The binder covered a largely hydrophobic surface of a Bacillaceae response regulator, made up of strands and their flanking helices and edged by charged residues. All structures and effects described here were derived by computation, not by experiment.

Target sequence: MKRILIIDDEPSICASLEFALEDEYEVESTTDPDQGVQLIKESHYHLCLLDLKIGNRDGLDVLQEIKQEKPGMIVIMITPTARLNRQ

Starting minibinder: PRVVALIYIDGGPENRDIVRQALREIGLEPTEDPDVLKKYGLENLPPGGPQPILVGFEVDEDASEEEIERAREEFIRDTTDLIKRILDLLDQ

Predicted structure:
Amino acid sequence: MKRILIIDDEPSICASLEFALEDEYEVESTTDPDQGVQLIKESHYHLCLLDLKIGNRDGLDVLQEIKQEKPGMIVIMITPTARLNRQ
Amino acid sequence: PRVVALIYIDGGPENRDIVRQALREIGLEPTEDPDVLKKYGLENLPPGGPQPILVGFEVDEDASEEEIERAREEFIRDTTDLIKRILDLLDQ
């Protein structure tokens, strides 16, 4: 069975994706990016969903850590843009 | 609000073709335009030859709550289909 890791710290699109995927795949999620990197280090995942903003961390820094551990992992970075505040 | 999905392929050519095939089958068009990447803060992707593929669903600044929710639902549906197709192609 394929394994998916979600690294996301808010009820968002990633939570909806987890709900849509959990019937067919083994889906694990964490709100802590450091725990996410540790999980990737300790386990095999076929795909990682990564939020661009995770608390105070930049998702690109988390992506770099993932690349260092598993350079060939497919990572989908998701950047759910809230309503623009320029109005 | 805007919702943008980025497919980041790293680590070599073996997954690049799988991701490209999945995107084509779902009907999503990727971009590597540096101006678009900069707009979303993605110009500083990690070294090692990533091939950033920006796939996005956008709504106007004055979109209604219904339009925002519809765009969100479409994004979730298409992203779910994309993930399933990528995972199926890994089995080939």

Each mutant was made from, and compared with, the current lead, initially the starting design. All swaps were in the binder.

The first mutant was L6H/N15S/F75I. L6 had grazed target M77, loop residue N15 had contacted target G72 and I74, and F75 in helix 3 had rested on target I78. Predicted recognition of the target was intact. H6 still grazed M77, S15 kept I74 but lost the hydrogen bond to the G72 backbone, and I75 moved to target I13, perhaps trading one hydrophobic contact for another.

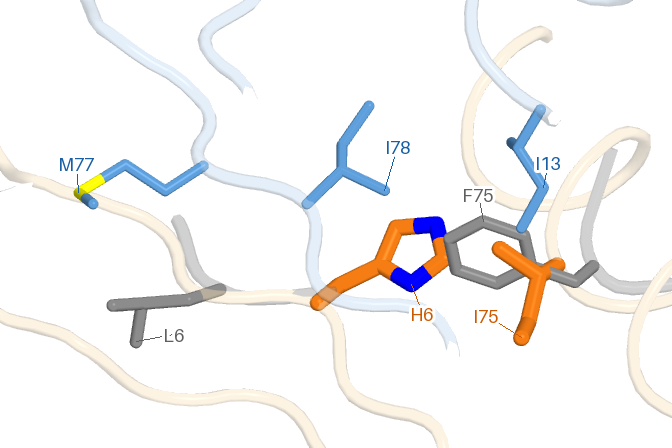
L6H and F75I with target I13, M77 and I78; in close-ups, old side chains are gray, new ones orange and target residues blue. Here and below, any dashes link polar atoms that lie close in one sampled model; only those that persist from model to model count as bonds in the text.

E61K/I83M/K84W replaced loop residue E61, which touched target L84 and Q87, and two helix 3 residues: I83, against target L21, L47, L49 and I76, and K84, salt-bridged to target E24. According to the model, binding decreased. K61 had no stable partner, M83 exchanged I76 for target I4, and W84 only hydrogen-bonded to E24. Losing the charge pair may have contributed, although no swap was tested alone.

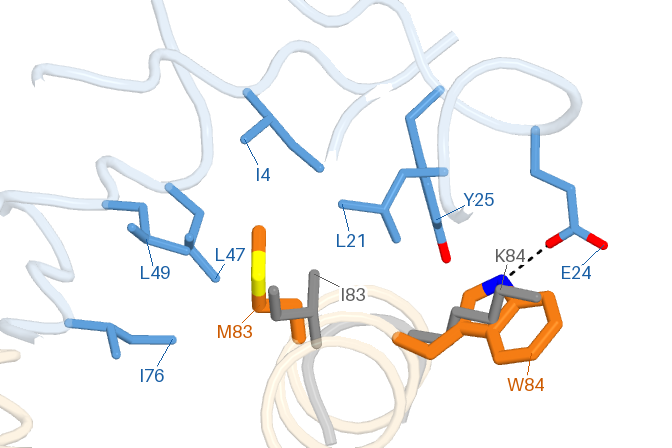
I83M and K84W with target I4, L21, E24, Y25, L47, L49 and I76.

T79W/L90N altered helix 3, where T79 had met target L17 and L90 had covered target I74. Predicted affinity was lower. W79 contacted target I76 instead, N90 lost its contact, and binder F75 and I76 left target I78 and S16. The bulky indole may have displaced the helix, and asparagine was probably a poor partner for isoleucine.

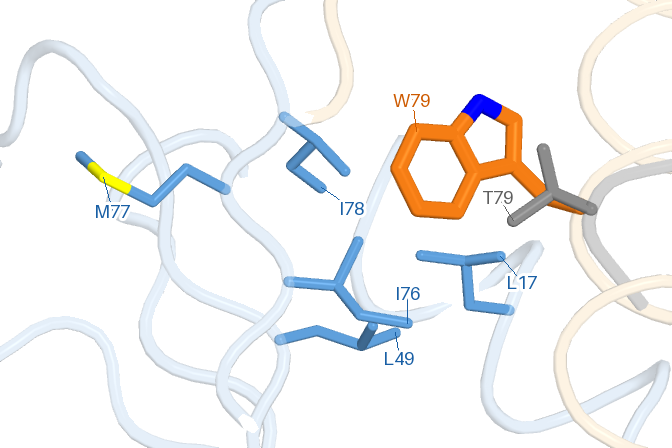
T79W with target L17, L49, I76, M77 and I78.

In G48W/E61F/D91E, loop residue G48 had brushed target K67, E61 had touched target L84 and Q87, and D91 had paired with target K2. Against the current lead, the mutant likely tied on binding. W48 lay against target Q64 and K67, F61 disengaged, and E91 preserved the salt bridge, suggesting that either acid could serve.

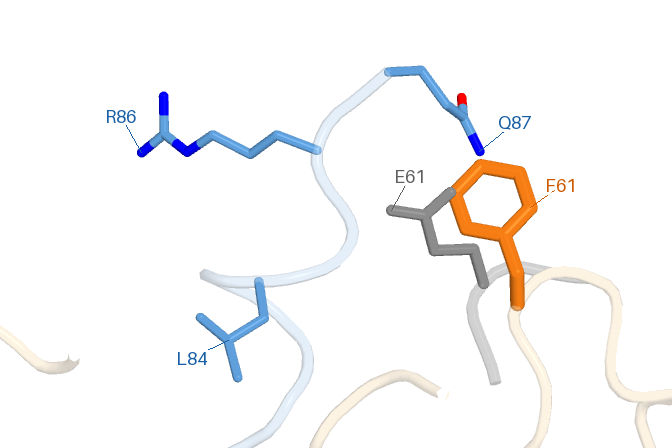
E61F with target L84, R86 and Q87.

Y8I/D10N/G41M changed strand 1, where Y8 had contacted target L63 and D10 had formed a salt bridge with target K67, along with G41, which skimmed target L60. The current lead was predicted to be matched as a binder. I8 and N10 made backbone hydrogen bonds with target M77 and V75, and N10 also bonded to K67, while M41 found no partner. Strand pairing may have offset the lost salt bridge.

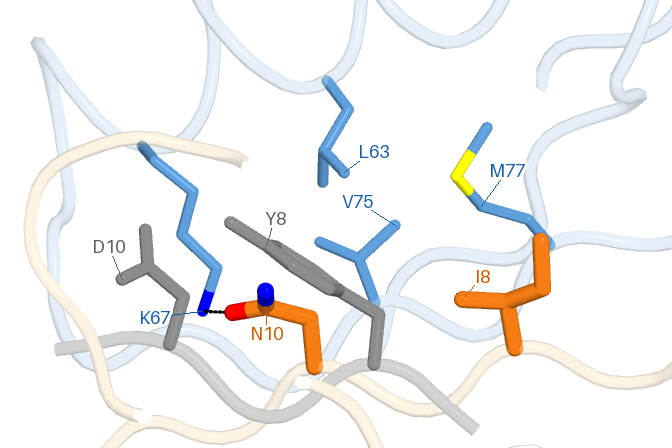
D10N and Y8I with target L63, K67, V75 and M77, the old binder overlaid on the new pose.

D10W/P46Y removed the same salt bridge and a loop proline lying against target L63 and Q64. In this mutant, modelled recognition was preserved. W10 leaned on target K67 and hydrogen-bonded to the backbones of target P71 and V75, while Y46 bonded to Q64 and K67. The charge at position 10 thus appeared replaceable.

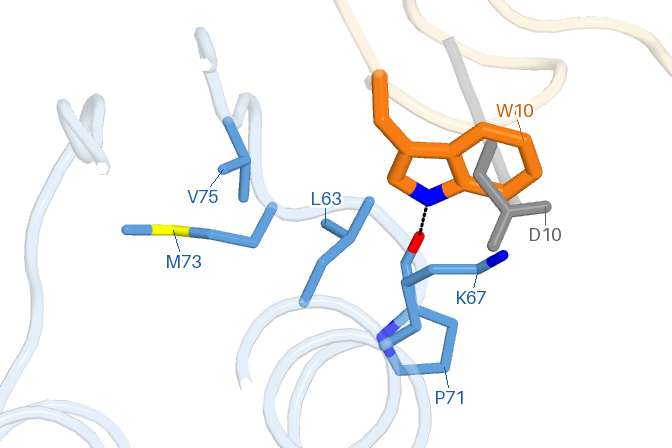
D10W with target L63, K67, P71, M73 and V75, the old binder overlaid on the new pose.

A63S/L87F changed a loop alanine with no stable contact and a helix 3 leucine nestled among target K2, I4, Y25 and L47. The model indicated that binding was unaffected. S63 stayed free, and F87 kept those partners and added target H46, while binder L90 left target I74. The site seemed to accommodate a larger hydrophobe without net benefit.

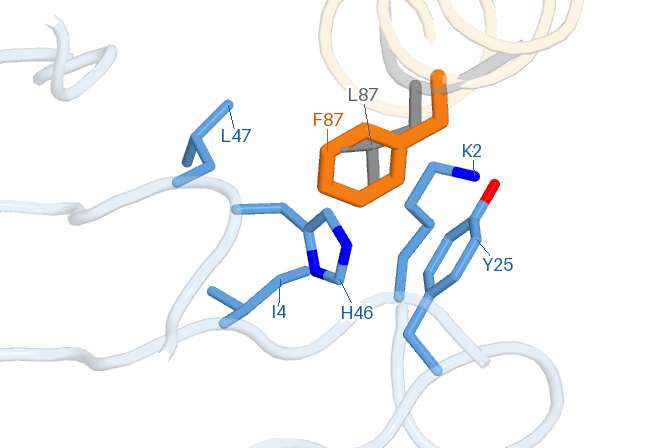
L87F with target K2, I4, Y25, H46 and L47.

N15L/E61R revisited the loop residues touching target G72 and I74, and target L84 and Q87, respectively. Computed affinity was essentially unchanged. The pose shifted, L15 retained only I74, and R61 just reached target N85. Neither original hydrogen bond appeared essential.

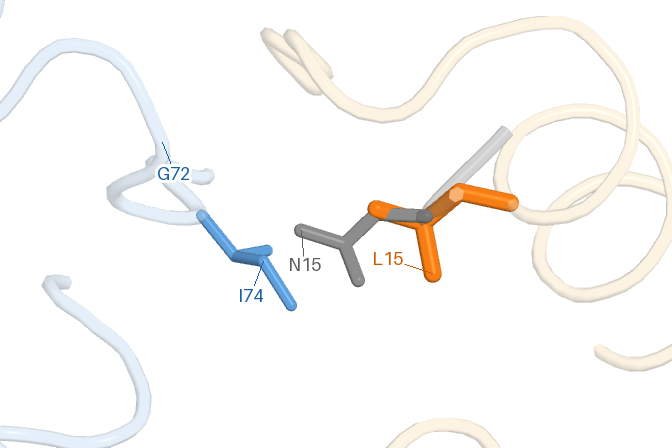
N15L with target G72 and I74.

Y8G/K39R/T80I replaced Y8, on target L63, the unengaged K39 in helix 2, and T80, on target L21. Against the current lead, the mutant likely won on binding, and it was carried forward. G8 paired with the backbone of target M77, R39 grazed target L84, and I80 settled against target L17 and A20. Binder P52 also gained M77. Removing the tyrosine may have let the strands approach, and isoleucine plausibly suited the nonpolar helix face, but these contributions were not separated.

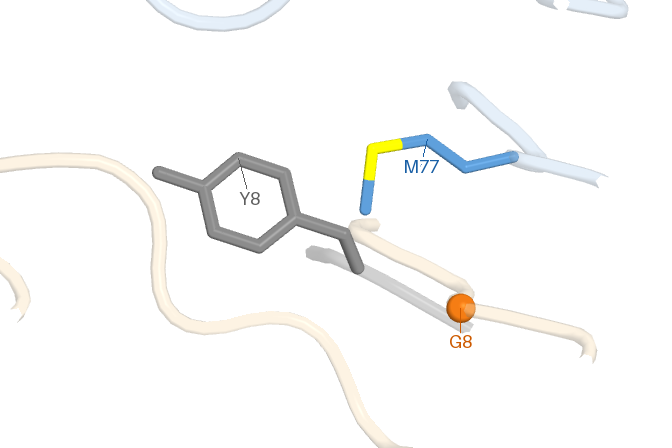
Y8G with target M77, the old binder overlaid on the new pose.

In A5L/I76Q/L87R, A5 in strand 1 had abutted target P80, binder I76 had brushed target L17, and L87 had occupied the site around target I4 and L47. The current lead was predicted to remain the better binder. L5 and Q76 made only marginal contacts. R87 gained a salt bridge to target E24 but abandoned I4 and L47, so polar bonds may have compensated poorly for hydrophobic burial.

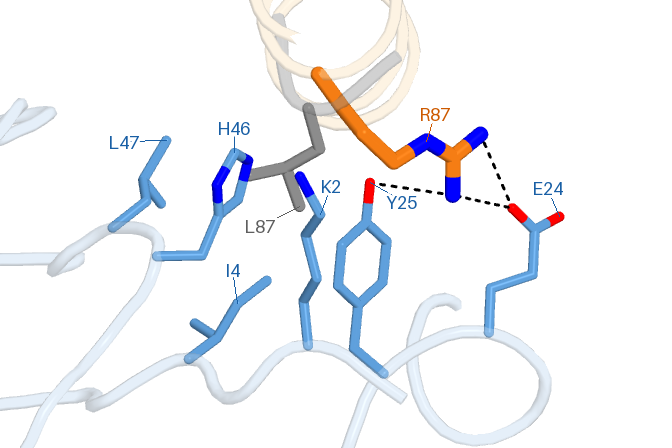
L87R with target K2, I4, E24, Y25, H46 and L47.

P50G/I76M altered a loop proline resting on target L63, Q64 and K67, and the isoleucine near target L17. Recognition was predicted to be retained. G50 lost its contacts while M76 engaged L17 more fully, so the effects were possibly small or offsetting.

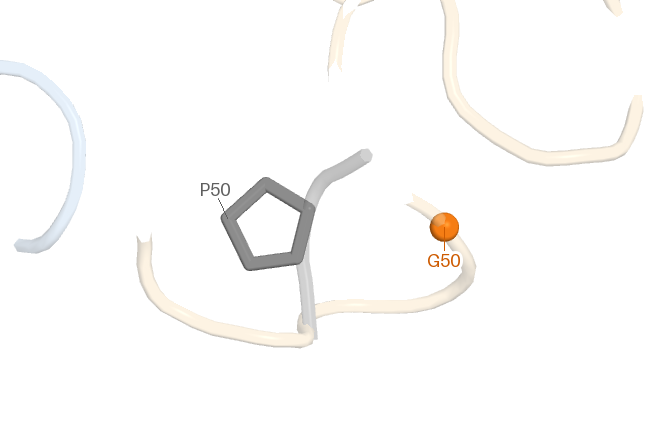
P50G, with the old binder overlaid on the new pose and no target residue near enough to draw.

D10I/K84I removed the residues salt-bridged to target K67 and E24. According to the model, binding stayed about the same. I10 kept the backbone pairing with target V75 and touched target K67 and M77, while I84 retained target L21 and Y25. Nonpolar contact could apparently stand in for both charge pairs.

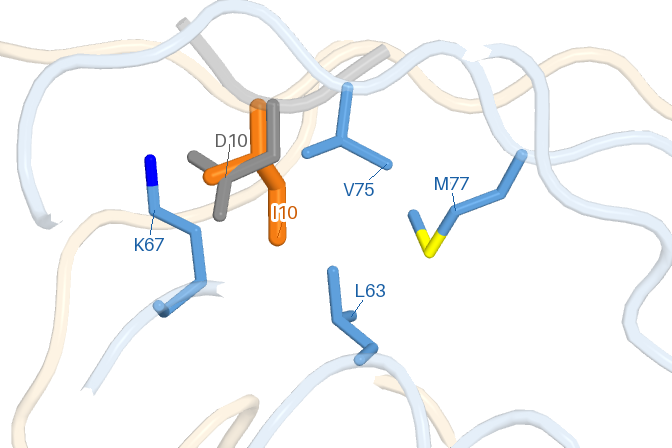
D10I with target L63, K67, V75 and M77.

G8V/P50T changed the glycine paired with target M77 and the proline against target L63, Q64 and K67. Expected affinity was similar. V8 kept the backbone bond and added side-chain contact with M77, which binder P52 lost, and T50 disengaged. Position 8 therefore did not seem to require glycine.

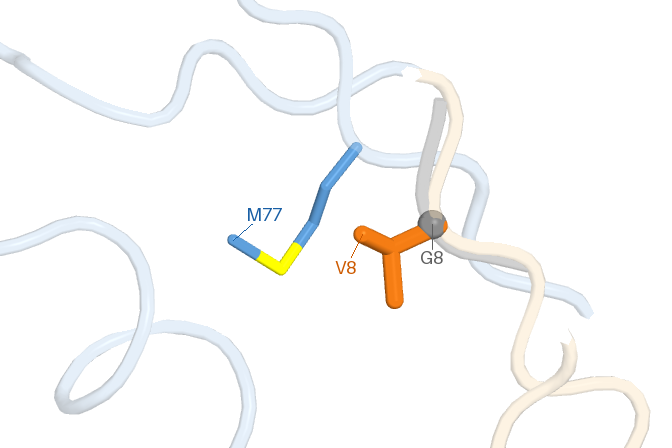
G8V with target M77.

L37R/Y40F lay in helix 2, where L37 had no stable contact and Y40 had touched target L84. On predicted binding, the mutant beat the current lead and replaced it. R37 remained free, whereas F40 lodged among target L52, L60 and M77. Binder I7 and L45 gained target I78 and Q64, respectively. Without its hydroxyl, the ring probably fitted this hydrophobic patch better, although a role for R37 was not excluded.

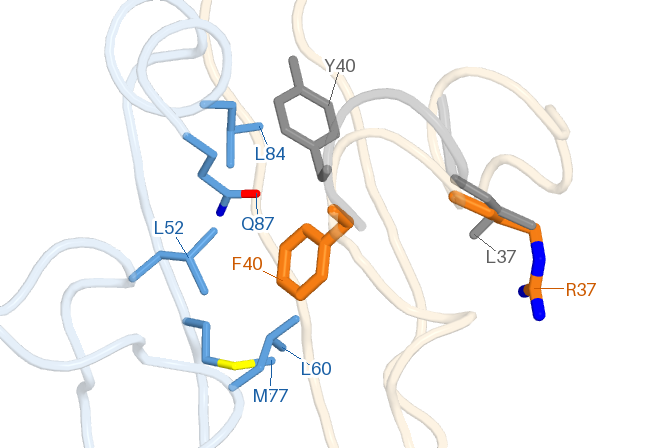
Y40F and L37R with target L52, L60, M77, L84 and Q87.

G12N/F40Y altered a loop glycine skimming target K67 and P71, and the phenylalanine among target L52, L60 and M77. The current lead was expected to stay the stronger binder. N12 had no stable partner, and Y40 touched target L52 and T79. The pose shifted, and binder L6 and G8 lost their backbone bonds to T79 and M77. This again pointed to a preference for phenylalanine, though G12N may have shared responsibility.

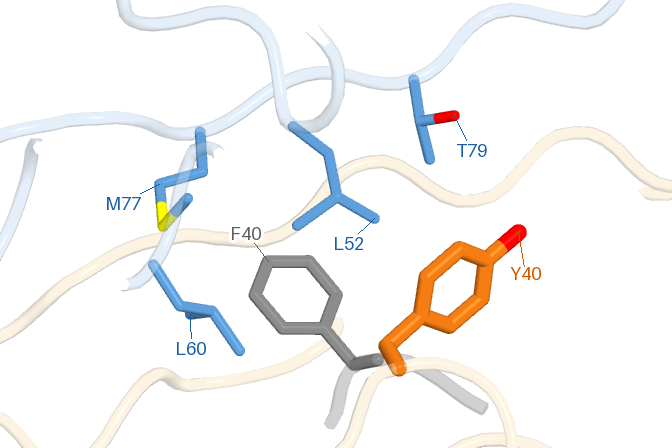
F40Y with target L52, L60, M77 and T79.

A5R/D10N replaced the alanine close to target T79, P80 and T81, and the aspartate paired with target K67. Predicted recognition was far poorer. R5 pressed against P80, and N10 kept hydrogen bonds to K67 and target V75, but binder I7 and P52 lost target I78 and M77. Because D10N had been tolerated in an earlier background and A5L had also accompanied a loss, crowding at position 5 was the likelier cause.

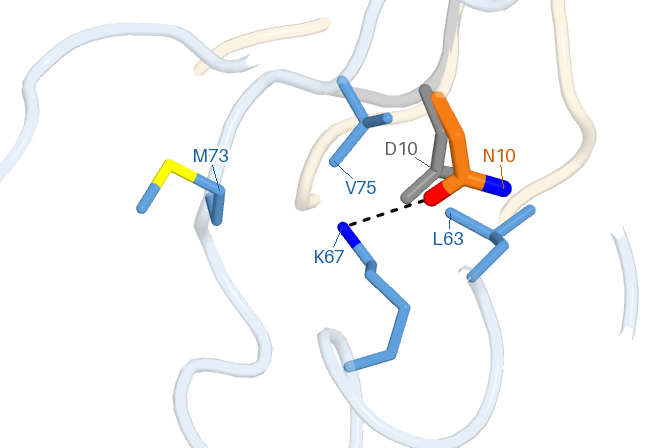
D10N with target L63, K67, M73 and V75.

The best design overall carried Y8G/L37R/K39R/Y40F/T80I. It was predicted to bind better than the starting design, through a confidently modelled interface.

Final minibinder: PRVVALIGIDGGPENRDIVRQALREIGLEPTEDPDVRKRFGLENLPPGGPQPILVGFEVDEDASEEEIERAREEFIRDTIDLIKRILDLLDQ

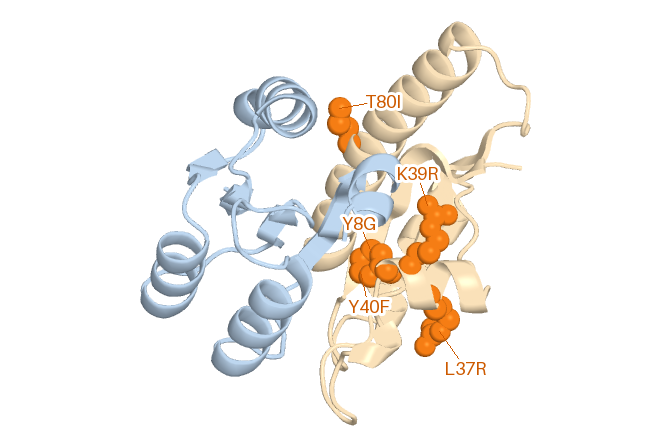
The final complex, with the target pale blue, the binder pale orange and side chains differing from the start as orange spheres.

Overall, the predictions favored a binder strand pairing through its backbone with target V75, M77, T79 and T81, with alanine at position 5 and glycine or valine at position 8. They favored F40 against target L52, L60 and M77, and a helix presenting nonpolar side chains at 75, 80, 83, 87 and 90 to target I13, L17, A20, L21, L47 and I74. The salt bridges from binder positions 10 and 84 appeared replaceable, either acid served at 91, and loop positions 15, 46 and 50 were permissive. On evidence from combined swaps, the changes to avoid were large residues at 5 or 79, tyrosine at 40, and charged or polar replacements for the leucines at 87 and 90.